# A nanobody against a DUF6075 family protein

The surface this nanobody covers lies on a DUF6075 family protein from Halalkalibacter alkalisediminis. It combines helical patches with exposed loops, one of them rich in asparagine.

Target sequence: MFLSYEHEKAFFSIREEAAGKYKNNKEYMSVAFLMAGNEELKQKMKPYFDMDEGFFKSALMFEKEDFSTSLQVMAKLAVHLFNNNETVDPLDLIGYLDEDNFELALQVIKFRKYGLDQGYTAKDGNMMIR

Starting nanobody: QVQLQESGGGSVQAGGSLTLSCAASGYNFRNAGMGWFRQAPGKENEGVAAINGKTGSATYADSVKGRFTISRDNAKDTVYLRMNSLKPEDTAIYYCASEGGSTLRPEAWAYWGQGTQVTVSS

In silico complex, binder last:
């Protein structure tokens, strides 16, 4: 479930930028889901995540970007859900994330499992993907 | 500029062995996922093996499990594919790739080598 109308709106805006073959791919859309829910995370990750070509330069990203501890946990979660090139300790989710980021982490894990289900409804009654 | 250079390809009889090498430069290779892909004539590029940059865990296509082994040597910035019990259907151009993690989906990999030919004759 999207966290808010703003989260859902941002997600579909990011999805629209993706090549068509990635718009329903759970690996790519999980990263989009996370970026849509946290603007600072989006700004730091987007230069390394190419949804036209389809790659995520995650090792370069961690070498070049200065993440706070909480954002590093979220970035590792994104990479983990995308291609497993990072690992995430559940106790780090519990220990380092504030309430909003913790809820975002829980929902992206659920999103990664089920994908963009046509049964999704926006919290504010926005259009469902059918 | 990232460069990946494969070597070790060639011709071998069915049942034989080859080891491919991929030397990486221009990149901090230590935490990047590395993989091997192959393309036979008239077929799509397919993932063969990947080695996770963080854990070192390997992922293999079902068609090569038990026969191929991926490994890496971070001191030499090199990844290897040891291929045993080769079959004619293993004939392909083999490509090294980087920044793809554990996935065998070719589109998820940012950097690619130029390829090395492996030919397995019956």

Numbering runs sequentially along each chain, not by an antibody scheme. Every structure and binding change here is computed rather than measured. All mutations are in the binder's three recognition loops, CDR1 to CDR3, and each candidate is compared with the running best, initially the starting nanobody.

## Around the target's asparagine loop

Introducing Y to R at position 27 and G to N at position 53 lowers predicted affinity. In CDR1, Y27 grazes target A59 and L60, while the backbone of G53 in CDR2 hydrogen-bonds to target N85. The candidate has no reliable pose, so neither the added charge nor the added bulk can be singled out.

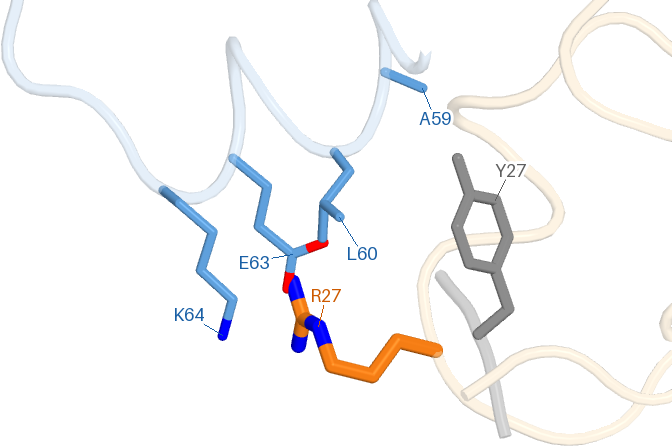
Y to R at position 27 near target A59, L60, E63 and K64, with the old side chain gray, the new one orange and target residues blue. Dashes in these pictures mark polar contacts in a single prediction; a bond that most other predictions lack is treated as absent in the text.

With G to L at positions 33 and 101, the nanobody is expected to bind far less tightly. G33 in CDR1 makes a backbone hydrogen bond to target N85, and G101 in CDR3 brushes target N83 and N85. No dependable pose emerges; leucine may crowd these close approaches.

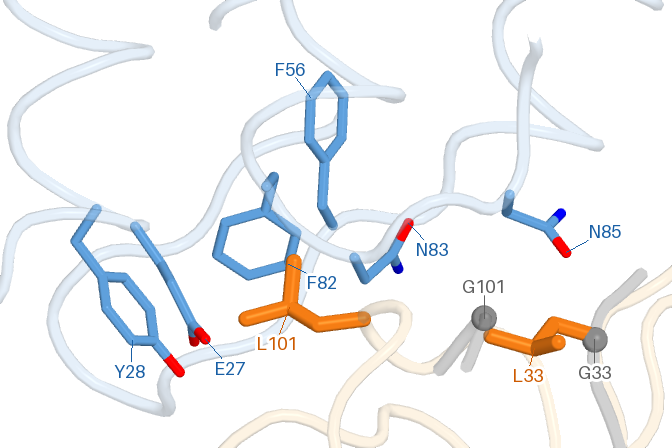
G to L at positions 33 and 101 near target F82, N83 and N85.

With G to P at position 53, G to R at 100 and S to I at 102, modelled binding is greatly reduced. All three original residues hydrogen-bond through their backbones, G53 to target N85 and the CDR3 pair to target N83. The placement becomes uncertain, perhaps because rigidity and bulk disturb those bonds.

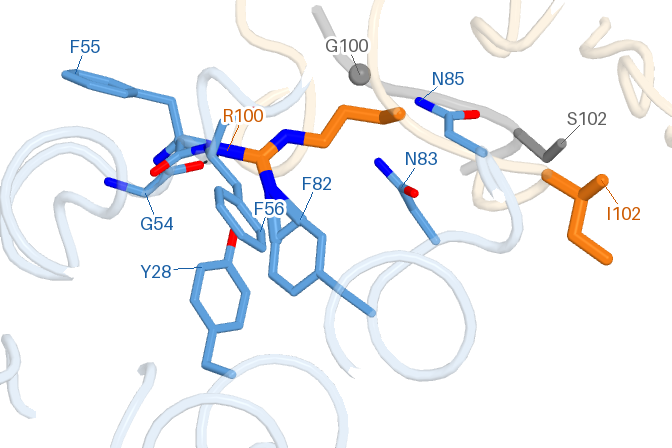
G to R at position 100 and S to I at 102 near target F56, F82 and N83.

Predicted binding is impaired for G to Y at position 100 with G to A at 101. Y100 keeps the backbone bond to target N83, packs against target residues including A59, F62 and V79, and hydrogen-bonds to target E86. A101 only skims target N85. However, the binder shifts, and its N31, G33 and N52 lose their bonds to target N84 and N85. The new packing apparently fails to repay that loss.

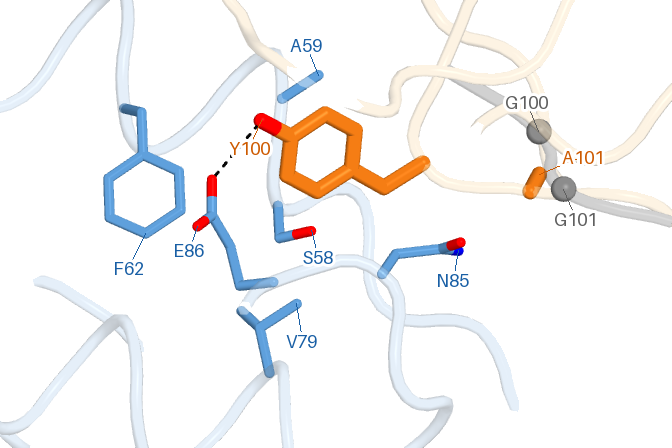
G to Y at position 100 and G to A at 101 near target A59, F62 and E86.

For N to M at position 31, the computed verdict is a weaker binder. This CDR1 residue bonds to target N85 through its backbone, which methionine could also do, yet no convincing pose remains. The contacts do not explain the result.

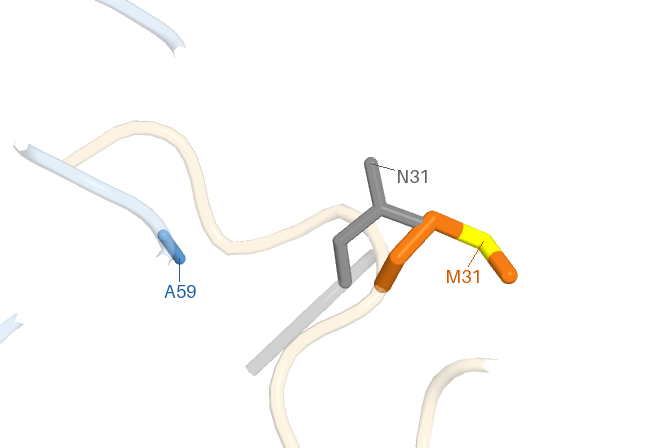
N to M at position 31 near target A59.

Introducing G to Y at position 101 sharply lowers predicted affinity. Glycine's light contact with target N83 and N85 gives way to an unresolved pose. This single mutation suggests that the site lacks room for a ring, or needs glycine's backbone flexibility.

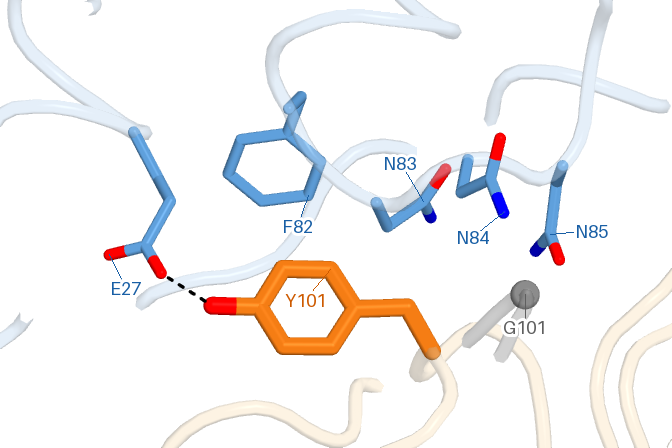
G to Y at position 101 near target F82, N83 and N85.

With G to A at positions 33, 53 and 100, the nanobody is expected to bind more tightly. A33 now only grazes target N85, A53 keeps its backbone bond there, and A100 trades target N83 for a backbone-to-backbone bond with target F56. Binder G101 takes over bonding to N83, S102 settles against target E27 and F82, and R105 loses its salt bridge to that glutamate. Small methyl groups may steady the loops without crowding them, though no one alanine can be credited. This becomes the running best.

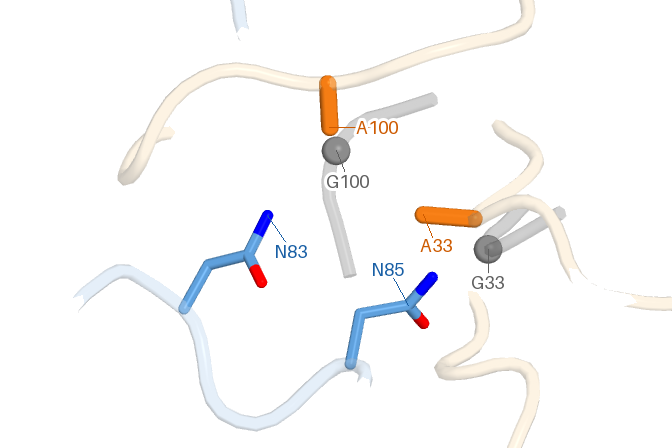
G to A at positions 33 and 100 near target N83 and N85.

## CDR1 and the target helix around A59

With N to M at position 31 applied to this new background, modelled binding is greatly reduced. Asparagine again holds a backbone bond to target N85, and methionine again yields no trustworthy pose. The small polar residue may help shape CDR1.

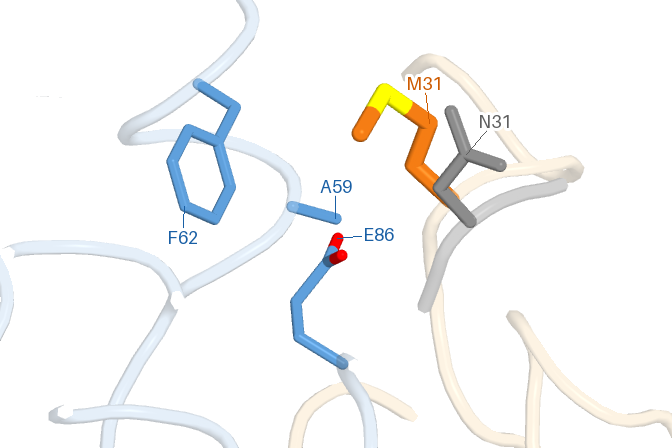
N to M at position 31 near target A59, F62 and E86.

Predicted binding is severely impaired for Y to F at position 27 with N to L at 28. Binder Y27 now rests against target L60 and E63, and binder N28 bonds to that glutamate through its backbone. The candidate cannot be placed reliably. Removing polar groups beside an acidic residue is a possible cause.

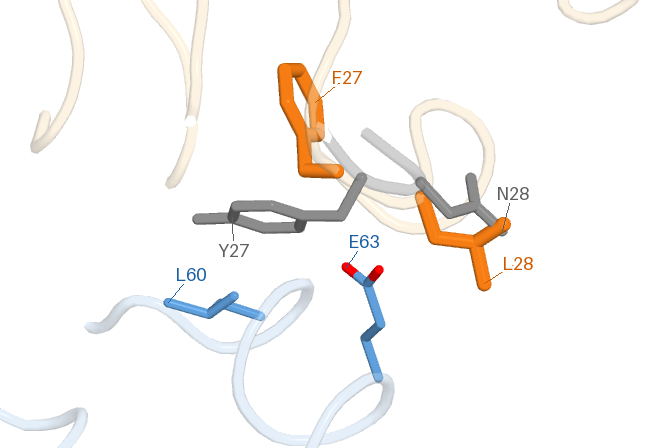
Y to F at position 27 and N to L at 28 near target L60 and E63.

For Y to D at position 27 with E to I at 99, the computed verdict is a much weaker binder, with no settled pose. Aspartate would replace ring packing with a negative charge near target E63. In CDR3, E99 hydrogen-bonds to the backbone of target S58, A59 and L60, which isoleucine's side chain cannot do. Either change could be costly.

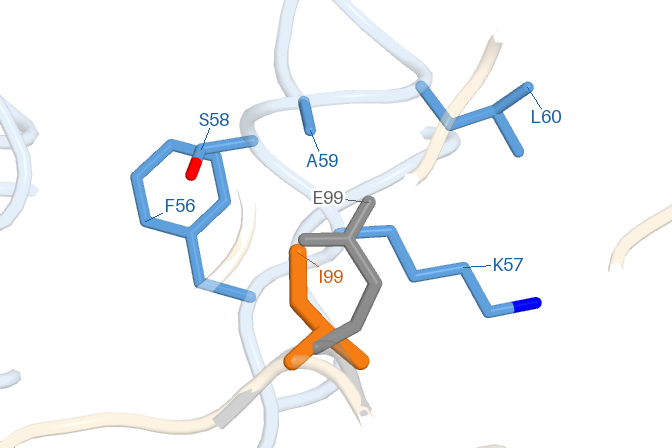
E to I at position 99 near target K57, S58, A59 and L60.

## CDR3 beside the target's K21 and Y22

Introducing T to G at position 103 and R to D at 105 raises predicted affinity. Neither original CDR3 residue has a steady target contact in the running best. G103 also has none, and D105 just reaches target K21. An acid plausibly suits that lysine better than arginine does, and glycine may relax the loop, but these sparse contacts leave the cause open. Both mutations are carried forward.

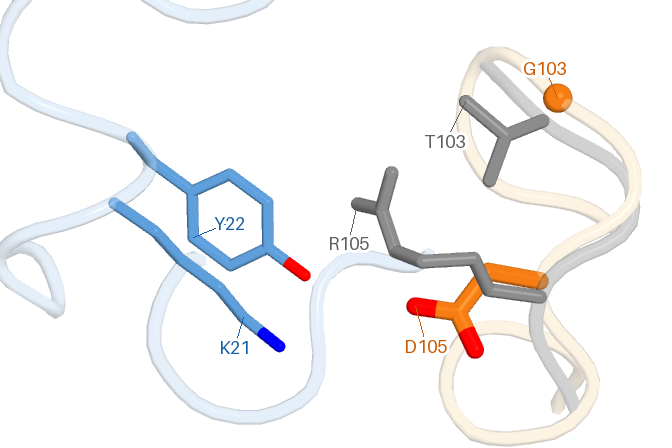
T to G at position 103 and R to D at 105 near target K21 and Y22.

With Y to W at position 27, A to L at 108 and Y to L at 111, the nanobody is expected to bind far less tightly. Binder Y27 lies against target A59, while A108 and Y111 in CDR3 meet target G54 and K57. No credible pose results, suggesting that at least one of these fits depends on side-chain shape.

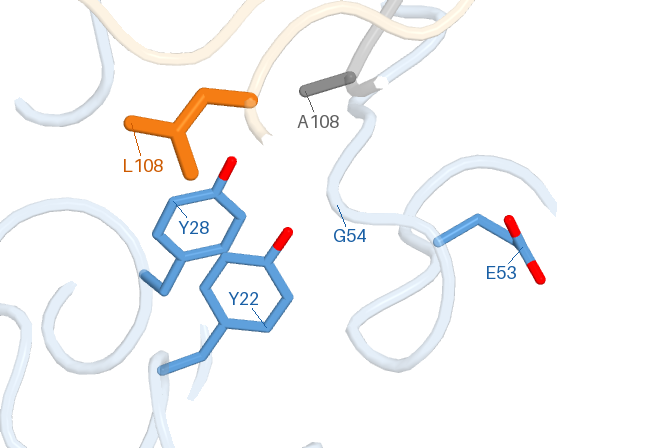
A to L at position 108 near target Y22, E53 and G54.

## The CDR2 and CDR3 contacts

With K to R at position 54, modelled binding is enhanced. In CDR2, lysine packs against target N85 and E86. Arginine keeps that packing, extends it to target T87, and hydrogen-bonds to target N84 and the backbones of N84 and E86. Its broad guanidinium group offers several donors, which probably suits this polar loop. Elsewhere, binder G103 and L104 gain contacts with target E27 and Y22, respectively, while binder N31 loses its bond to N85. This becomes the running best.

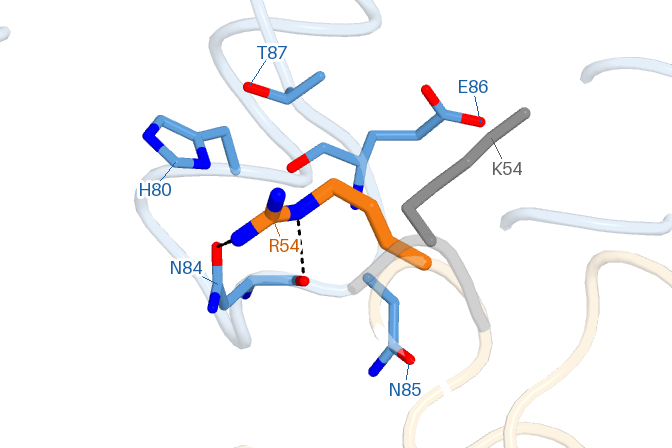
K to R at position 54 near target N84, N85, E86 and T87.

Predicted binding is severely impaired for G to T at position 101 with D to E at 105. G101 bonds through its backbone to target N83, and D105 now forms a salt bridge with target K21 and a hydrogen bond with target Y22. The pose becomes uncertain; threonine's branching or glutamate's extra length could be responsible.

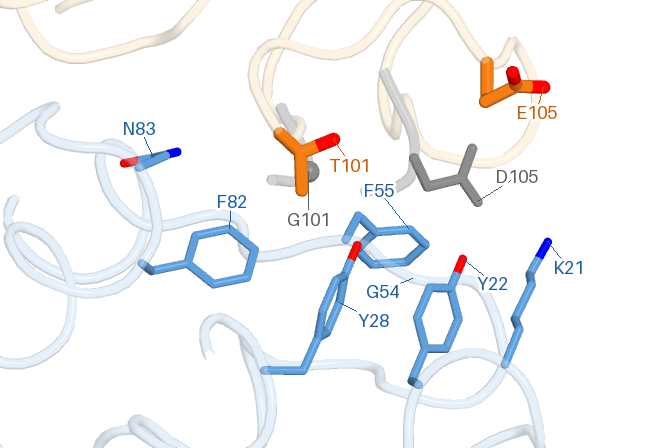
G to T at position 101 and D to E at 105 near target K21, Y22 and N83.

For S to R at position 57, G to P at 101 and A to E at 110, the computed verdict is a much weaker binder, without a reliable placement. Binder S57 in CDR2 has no lasting target contact, whereas A110 in CDR3 lies against target F55 and K57. Proline could disrupt G101's backbone bond to target N83, and glutamate could overfill the alanine's site.

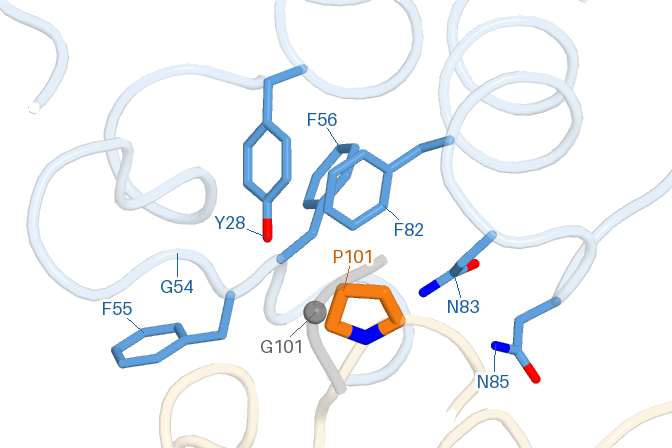
G to P at position 101 near target F56, F82 and N83.

Introducing D to E at position 105 and Y to K at 111 sharply lowers predicted affinity and leaves the pose unresolved. Glutamate may overshoot aspartate's fit with target K21 and Y22, while lysine replaces a ring packed against target K57 with a like charge. Both candidates containing E105 fare poorly, but neither isolates it.

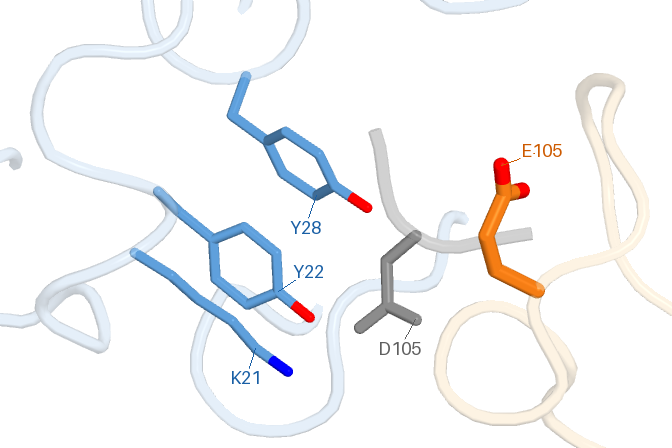
D to E at position 105 near target K21, Y22 and Y28.

With A to M at position 53 and S to I at 102, the nanobody is expected to bind far less tightly. M53 loses alanine's contacts with target N85. Serine hydrogen-bonds to target E27 and Y28 and packs against F82, whereas I102 meets target F55 instead. The binder shifts, also losing bonds made by its N28 and R54. The larger residues probably cannot fit the earlier arrangement.

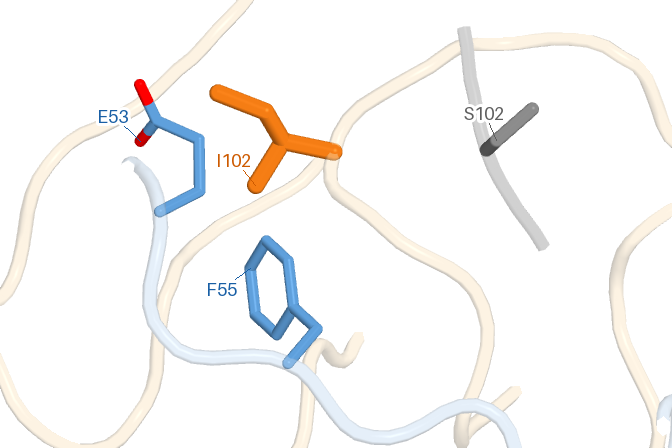
S to I at position 102 near target E53 and F55.

## The whole interface

The overall best carries alanines at positions 33, 53 and 100, with R54, G103 and D105. It is predicted to bind far better than the starting nanobody, with a confidently modelled interface.

Final sequence: QVQLQESGGGSVQAGGSLTLSCAASGYNFRNAAMGWFRQAPGKENEGVAAINARTGSATYADSVKGRFTISRDNAKDTVYLRMNSLKPEDTAIYYCASEAGSGLDPEAWAYWGQGTQVTVSS

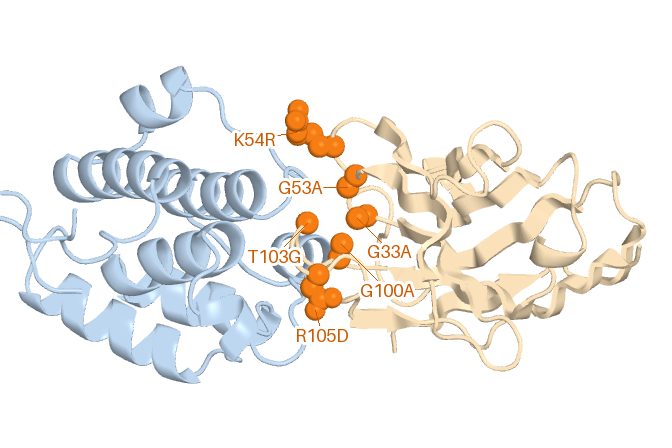
The final complex, with the target pale blue, the binder pale orange and side chains that differ from the start as orange spheres.

The predictions favor hydrogen bonding along the target's N83 to T87 loop, supplied by binder N52, A53, G101 and especially arginine at 54. They favor an acidic E99 against the target backbone from S58 to L60, a small polar S102 beside target E27, and a short acid at 105 facing target K21 and Y22. Binder Y27, L104, A108, A110 and Y111 provide the surrounding packing.

They disfavor methionine at binder position 31 and tyrosine at 101, both tested alone. Evidence from combined mutations is less specific, but favors keeping glycine at 101, nothing bulkier than alanine at 33, 53 and 100, and the tyrosines at 27 and 111.